Scientist: The site on this acyl carrier protein mixes greasy side chains with acidic ones, so a binder has to cover hydrophobic surface without stranding carboxylates away from water. How does a 69-residue minibinder cope with that?

The target sequence is MNNTLESATDTLDRVNEIVLEQVPDLAVRIGPADRFSQDLGIDSLTFVDILVKVEKNFDIEIDDDELASVQTVQDILDLIARKQ

The starting binder is SREGRRRVLLALKQIAINADDDDRRIVESIIRRFEAAGDDEDGQREVLRRFPPDFPPDVVDRLLAALDQ

Predicted starting complex, target first:
Amino acid sequence: MNNTLESATDTLDRVNEIVLEQVPDLAVRIGPADRFSQDLGIDSLTFVDILVKVEKNFDIEIDDDELASVQTVQDILDLIARKQ
Amino acid sequence: SREGRRRVLLALKQIAINADDDDRRIVESIIRRFEAAGDDEDGQREVLRRFPPDFPPDVVDRLLAALDQ
Repeated sequence: MNNTLESATDTLDRVNEIVLEQVPDLAVRIGPADRFSQDLGIDSLTFVDILVKVEKNFDIEIDDDELASVQTVQDILDLIARKQ
Repeated sequence: SREGRRRVLLALKQIAINADDDDRRIVESIIRRFEAAGDDEDGQREVLRRFPPDFPPDVVDRLLAALDQ
């Protein structure tokens, strides 16, 4: 029983909750391949607010090189899994 | 605040990633000056007010507001 690691589905649900809190008008069909800018239309300031809340929720720290690598929800899921 | 500084710095870096070559050079210069201001909040605001006038002014206003939040 793995209580310190979450399944990708549980992590996706938590990330989606954070995104919907920041962008409540967004459609609820946020999938792992959806790109924050190109597909969801999330601007840079809102994107950063989402990432800061992800850091707090998952108790991780996202550095500059990692910021450049995040384009999709899957990229956040991969980053969380790597840093937990 | 330190949290405001971090939010603005991350937003500047994200804007640079998404910008064309000309705007990216502008934003990278602003990043360097913003980092050089350290924790000096007045210096941070002065740097953000130095964006060229053709840069979208709503972005600059939002960055200034985020710094104070």

Colleague: Every structure and every verdict on binding here comes from computation, not measurement. The binder starts with its first helix across the site. Its Leu10, Gln14 and Ile17 rest on the target's Val48, Ser44, Phe47, Leu67 and Ala68, while its Arg6 and Lys13 pair with the target's Glu55 and Asp64. From the fourth helix, Arg62 pairs with the target's Asp43 and joins Leu63 against the target's Leu45. Each step changes the template, meaning the best design so far.

Scientist: What happens with binder Leu10 to Gln and Arg62 to Gly?

Colleague: The modelled interaction gets much weaker, and the template stays. Leu10 covered the target's Val48, and Arg62 supplied a salt bridge to Asp43 and packing on Leu45. The variant has no reliable placement, so its contacts are unknown. A polar amide probably suits Val48 poorly, and glycine removes a charge and tends to loosen helices, but the effects can't be separated.

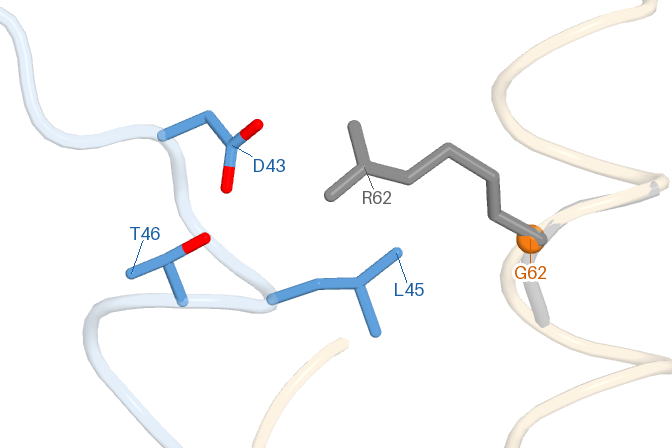
Arg62 to Gly near the target's Asp43, Leu45 and Thr46, with the variant laid onto the earlier pose, the old side chain gray, the new orange and target residues blue. These views use one predicted model apiece and draw its polar contacts as dashes; some don't hold up in repeat predictions, and the text doesn't count them.

Scientist: And binder Leu10 to Ala, by itself?

Colleague: That is predicted to destabilize the complex, so it is dropped. Again the binder's position is uncertain. Alanine is hydrophobic and favors helices, which suggests the trouble is size: a methyl group can't cover the target's Val48 as leucine does.

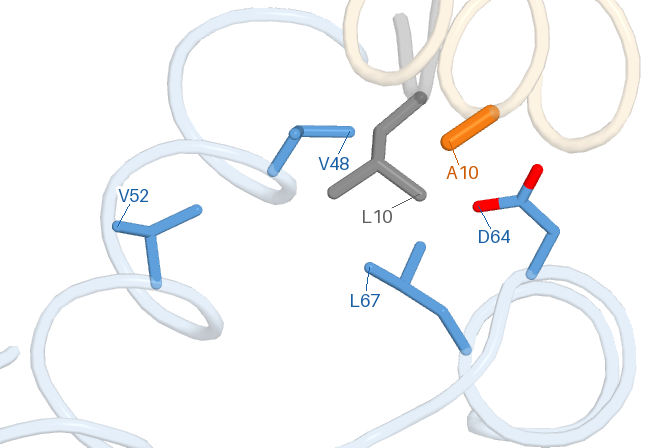
Leu10 to Ala, with the target's Val48, Val52, Asp64 and Leu67.

Scientist: What about Arg33 to Asp, in the binder's second helix?

Colleague: The modelled interaction gets stronger, and this becomes the template. Neither residue keeps in touch with the target, so contacts don't explain the gain. Nor does simple charge attraction, since the binder becomes more negative against an acidic partner.

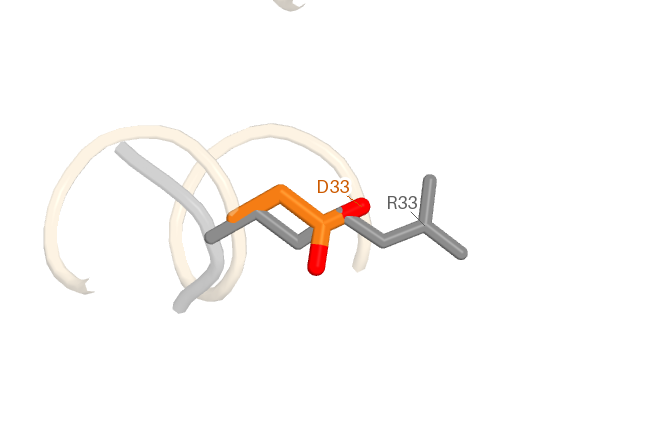
Arg33 to Asp, with no target residue near enough to draw.

Scientist: Suppose the first helix takes Leu10 to Thr, Gln14 to Thr and Ile15 to Val.

Colleague: Together they are predicted to destabilize the complex greatly, and none is kept. In the template, Leu10 lies on the target's Val48, Gln14 spreads over Ser44, Phe47 and Leu67, and Ile15 grazes Ser44. The variant can't be docked with confidence. All the replacements are shorter and branch at the beta carbon, so they may cost both reach and helix stability.

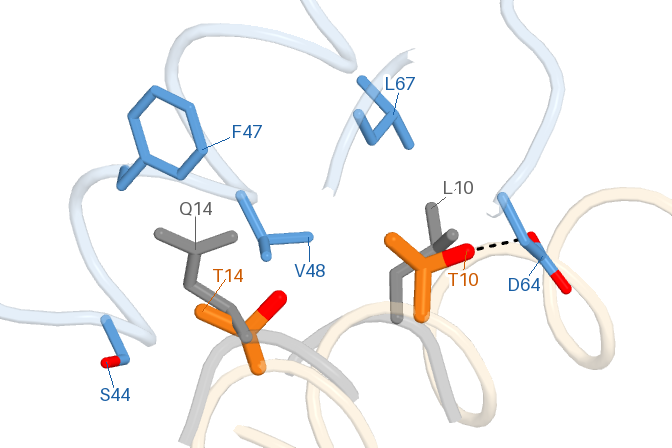
Gln14 to Thr and Leu10 to Thr, with the target's Ser44, Phe47, Val48, Asp64 and Leu67.

Scientist: How does Val47 to Ala fare, in the binder's third helix?

Colleague: It makes the modelled interaction weaker and is set aside. The position has no lasting target contact either way. Elsewhere, binder Ala11 settles on the target's Leu45, while binder Asn18 loses a hydrogen bond to Ser44. Perhaps the valine supports the fold that presents the first helix, but that is an inference.

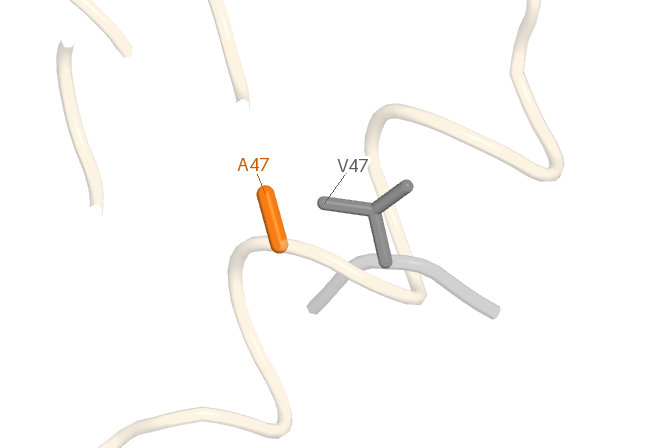
Val47 to Ala in the binder, with no target residue within drawing range.

Scientist: What do Arg7 to Lys, Ala11 to Phe and Leu63 to Gln do?

Colleague: The prediction is a less stable complex, so the template is unchanged. Lys7 keeps the arginine's salt bridge to the target's Asp49 and adds packing on Val52. Phe11 presses on Ser44, Leu45 and Val48, which alanine only brushed. But Gln63 gives up the leucine's hold on Leu45, and binder Asn18 loses its bond to Ser44. Those losses may outweigh the new packing, or the ring may crowd the interface.

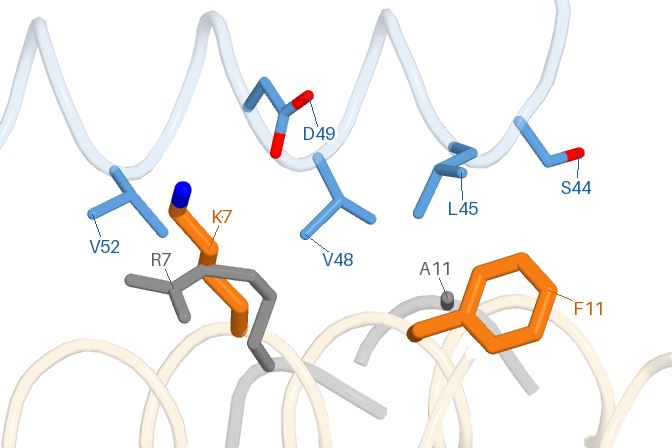
Arg7 to Lys and Ala11 to Phe, with the target's Ser44, Leu45, Val48, Asp49 and Val52.

Scientist: And Leu10 to Met, Gln14 to Val and Ile15 to Met?

Colleague: This set is predicted to stabilize the complex, and all three enter the template. Met10 touches the target's Leu67 as well as Val48. Val14 keeps the glutamine's contacts with Ser44 and Phe47, though not Leu67, and Met15 merely skims Ser44, as before. Binder Arg7 gains packing on Val48 and Ala11 on Leu45, while Asn18's bond to Ser44 goes. A flexible methionine and a nonpolar valine plausibly suit this greasy patch, but no single change can take the credit.

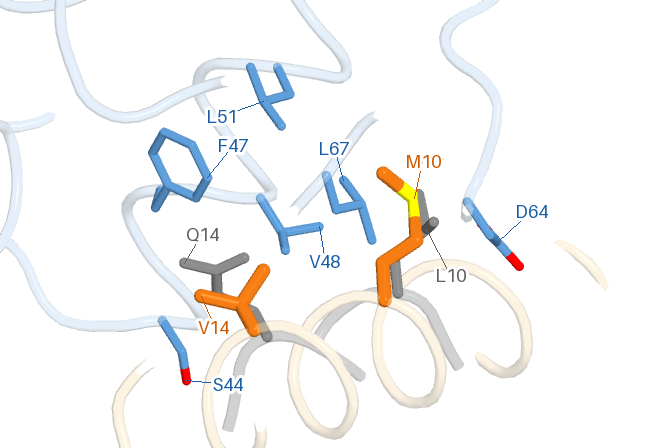
Gln14 to Val and Leu10 to Met, with the target's Ser44, Phe47, Val48, Leu51, Asp64 and Leu67.

Scientist: What of Asp39 to Pro, in a binder loop, with the binder's own Leu67 to Val, in its fourth helix?

Colleague: With that pair the modelled interaction grows stronger, and both are carried forward. Neither position makes steady contact with the target, before or after, though binder Arg7 regains its salt bridge to Asp49. Proline might stiffen the loop, but the contacts leave the cause open.

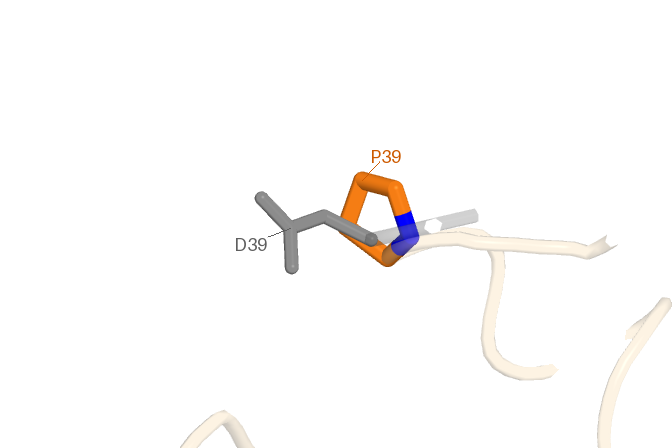
Asp39 to Pro, with no target residue close enough to appear.

Scientist: Binder Arg6 to Lys keeps the positive charge. What follows?

Colleague: A far weaker modelled interaction, so arginine stays. Arg6 forms a salt bridge with the target's Glu55 and a hydrogen bond to the backbone of Ile62, whereas lysine hardly reaches Glu55. Charge alone seems insufficient. The longer arginine, with its broad guanidinium group, can apparently serve both partners at once.

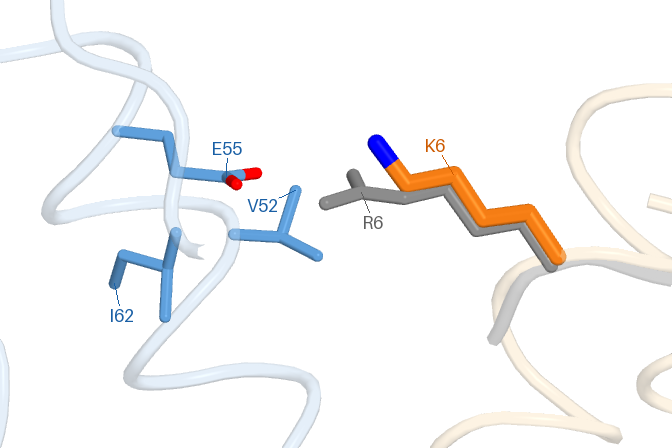
Arg6 to Lys, with the target's Val52, Glu55 and Ile62.

Scientist: How about Lys13 to Asn with Met15 to Tyr?

Colleague: They are predicted to destabilize the complex sharply and aren't retained. Lys13 both lay against the target's Asp64 and paired with its charge; the short, neutral asparagine only grazes Asp64 and Leu67. Tyr15 stays as marginal to Ser44 as methionine was. Binder Met10 picks up Leu51, and Ala11 loses its packing on Ser44. The missing salt bridge is the likeliest cause, though it isn't isolated.

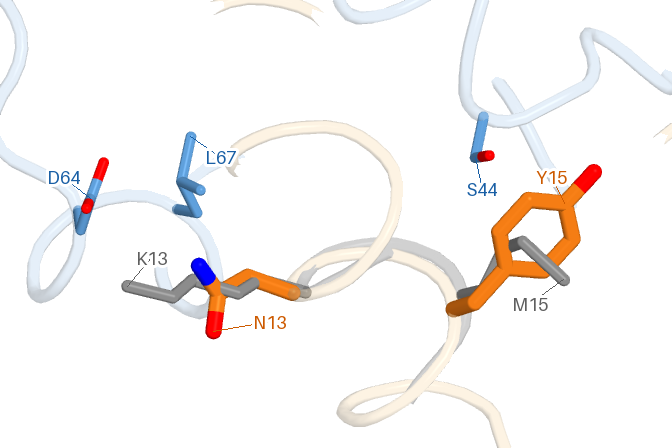
Lys13 to Asn and Met15 to Tyr, with the target's Ser44, Asp64 and Leu67.

Scientist: And binder Leu12 to Ile?

Colleague: The modelled interaction is essentially unchanged, and the template keeps leucine. Although it sits in the binding helix, neither side chain engages the target, which probably explains why a similar hydrophobic residue is tolerated.

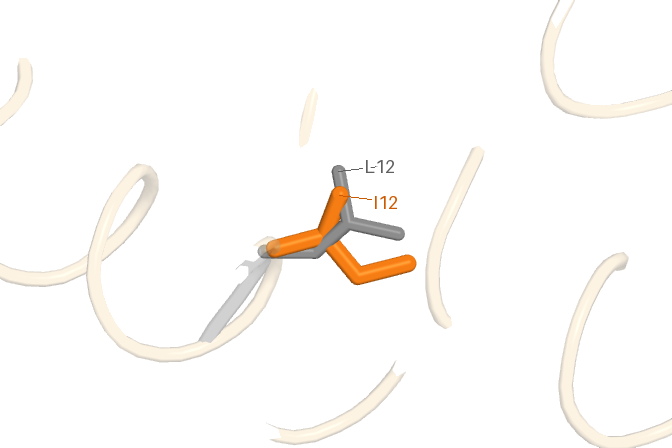
Leu12 to Ile, with no target residue near enough to show.

Scientist: What comes of Arg6 to Thr, Met10 to Ile and Asn18 to Thr?

Colleague: The complex is predicted to be much less stable, so these are discarded. Thr6 loses the links to the target's Glu55 and Ile62. Ile10 still meets Val48 and Leu67, and Thr18 gives up only faint contact with Ser37 and Gln38. Given the lysine result, losing Arg6 could account for much of the drop, though isoleucine may contribute.

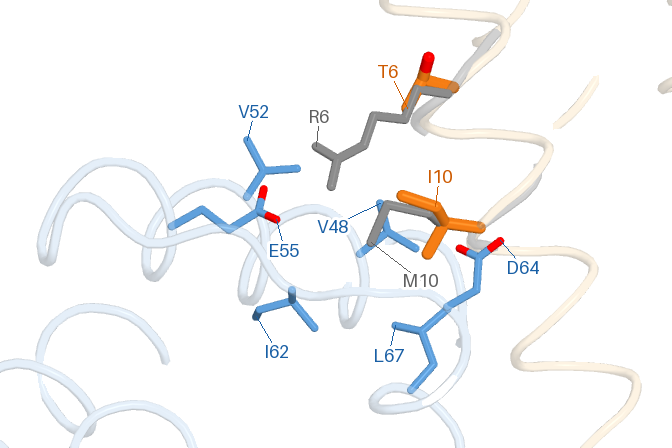
Met10 to Ile and Arg6 to Thr, with the target's Val48, Val52, Glu55, Ile62, Asp64 and Leu67.

Scientist: What about the neighboring arginine, with Arg7 to Val?

Colleague: Predicted stability stays about level, and the template holds. Valine preserves the packing on the target's Val48 but loses the salt bridge to Asp49, while binder Val14 gains the target's Leu67. That bridge may be worth little, or the new packing may offset it.

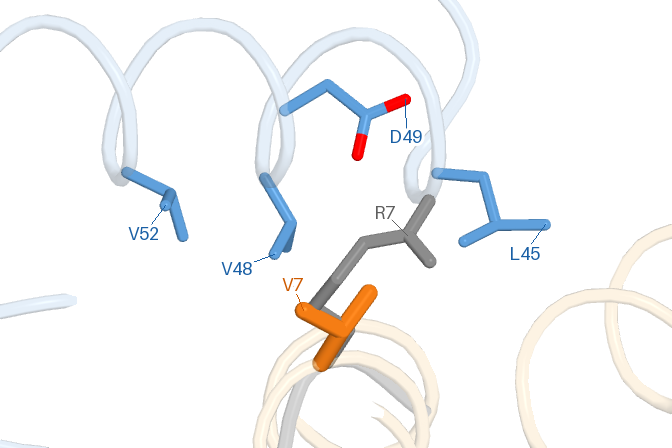
Arg7 to Val, with the target's Leu45, Val48, Asp49 and Val52.

Scientist: Take Met10 to Ala together with Leu63 to Arg.

Colleague: The modelled interaction weakens greatly, and neither is adopted. Ala10 retains the target's Val48 but not its Leu67, which binder Ile17 also lets go. Arg63 leaves Leu45 and just brushes Ser44. Hydrophobic cover thus seems to shrink on both helices, and the new charge finds no partner.

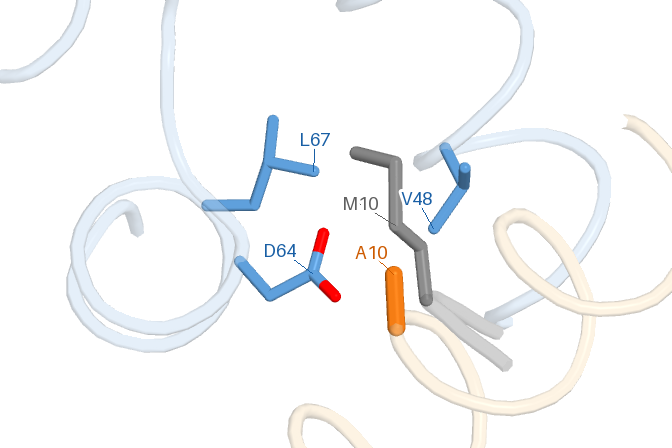
Met10 to Ala, with the target's Val48, Asp64 and Leu67.

Scientist: And binder Leu63 to Met?

Colleague: That is predicted to stabilize the complex, giving a new template. Methionine only lightly touches the target's Ser44 and Leu45, less than the leucine's packing on Leu45. However, binder Val14 now meets the target's Leu67, and binder Val59 meets Asp43. A flexible nonpolar chain may let the surrounding residues seat better, so the benefit looks indirect.

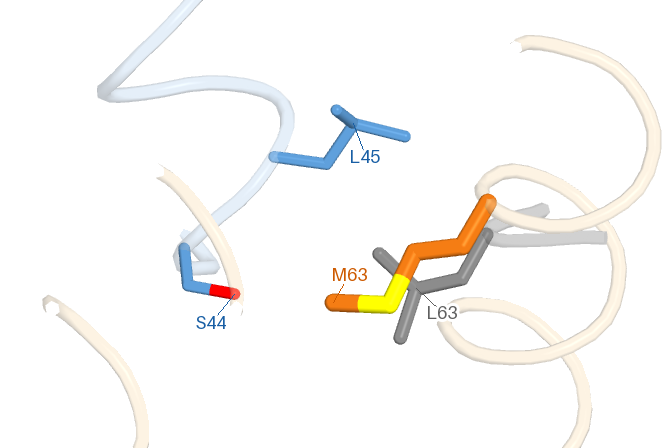
Leu63 to Met, with the target's Ser44 and Leu45.

Scientist: What does Met10 to Val do?

Colleague: It leaves the modelled interaction much weaker, so methionine remains. Valine still touches the target's Val48 and Leu67 and adds Asp64, but its neighbors rearrange. Binder Lys13 abandons Asp64 for Asp65, Arg6 takes up Asp64, and Val14 loses Leu67. The short, branched side chain seems to disturb how the helix sits, despite its added contact.

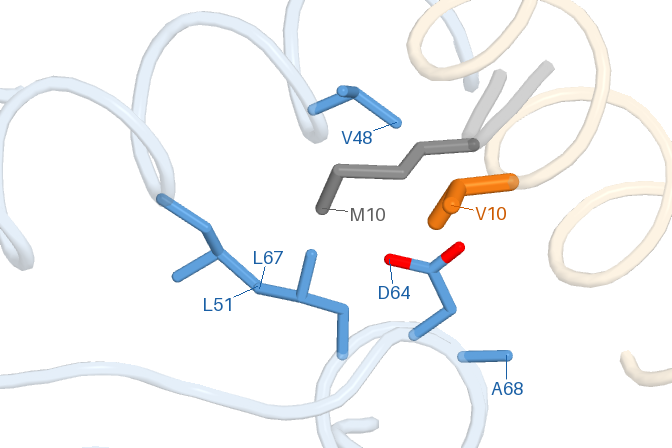
Met10 to Val, with the target's Val48, Leu51, Asp64, Leu67 and Ala68.

Scientist: And Arg6 to Gln, Met10 to Gln and Ile17 to Gln?

Colleague: These are predicted to destabilize the complex and are left behind. Gln6 loses the target's Glu55 and Ile62. Gln10 keeps Val48 and hydrogen-bonds to Asp64, and Gln17 keeps Ala68, but both lose the target's Leu67, as does binder Val14. Binder Arg7 shifts from Val48 to Leu45, Met63 packs more fully on Leu45, and Lys13 stops packing on Asp64. The new contacts apparently can't repay the lost arginine and uncovered leucine.

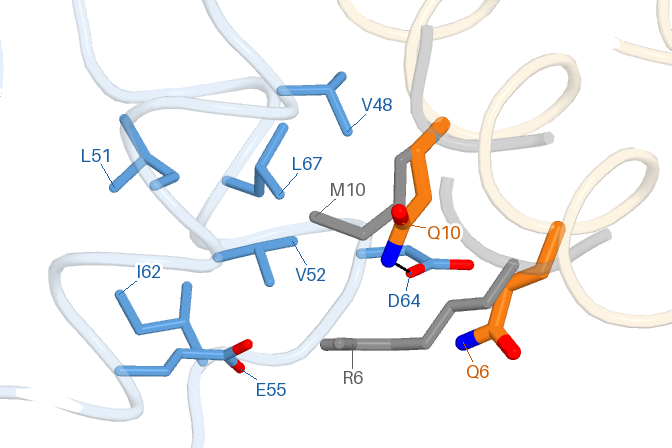
Met10 to Gln and Arg6 to Gln, with the target's Val48, Leu51, Val52, Glu55, Ile62, Asp64 and Leu67.

Scientist: How does binder Asn18 to Tyr turn out?

Colleague: It makes no appreciable difference to the modelled interaction, so asparagine stays. The ring rests on the target's Ser37 and Gln38, whereas asparagine only skimmed Ser37. Covering this polar rim probably earns little.

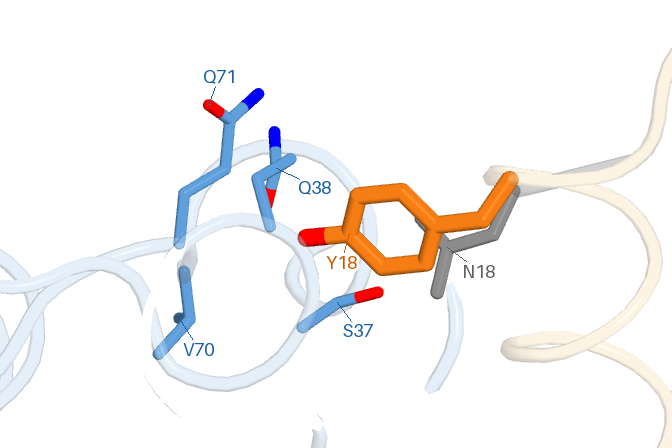
Asn18 to Tyr, with the target's Ser37, Gln38, Val70 and Gln71.

Scientist: Which design comes out best overall?

Colleague: The template carrying Leu10 to Met, Gln14 to Val, Ile15 to Met, Arg33 to Asp, Asp39 to Pro, Leu63 to Met and Leu67 to Val. Its modelled interaction is far stronger than the starting binder's, and its interface is confidently predicted.

Its sequence is SREGRRRVLMALKVMAINADDDDRRIVESIIRDFEAAGPDEDGQREVLRRFPPDFPPDVVDRMLAAVDQ

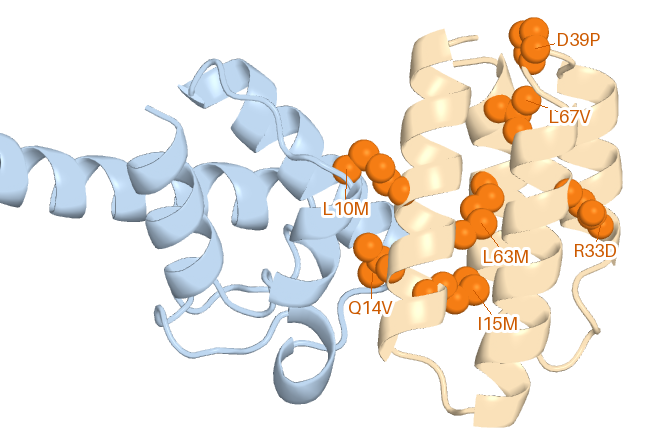
The whole final complex, with the target pale blue, the binder pale orange and side chains that differ from the start as orange spheres.

Scientist: So what does this target want from a binder?

Colleague: The predictions favor a nonpolar helical face bordered by well-placed positive charges. Binder Met10, Val14 and Ile17 cover the target's Phe47, Val48, Leu67 and Ala68, while the small Ala11 fits against Ser44 and Leu45, hydrogen-bonding to Ser44 through the backbone. Around them, the models favor arginine at binder position 6 for the target's Glu55 and Ile62, and lysine at 13 for Asp64. Position 7 is more forgiving. On the fourth helix, Val59 meets the target's Asp43, and Arg62 engages Asp43, Leu45 and Thr46, though neither is changed alone; flexible, nonpolar methionine is preferred at 63.

The predictions disfavor replacing Arg6, even with lysine, and putting small, beta-branched or polar residues at binder position 10. Polar residues at 17 or 63 appear only in designs predicted to be weaker, although always alongside other changes, and extra bulk at the rim brings no computed gain.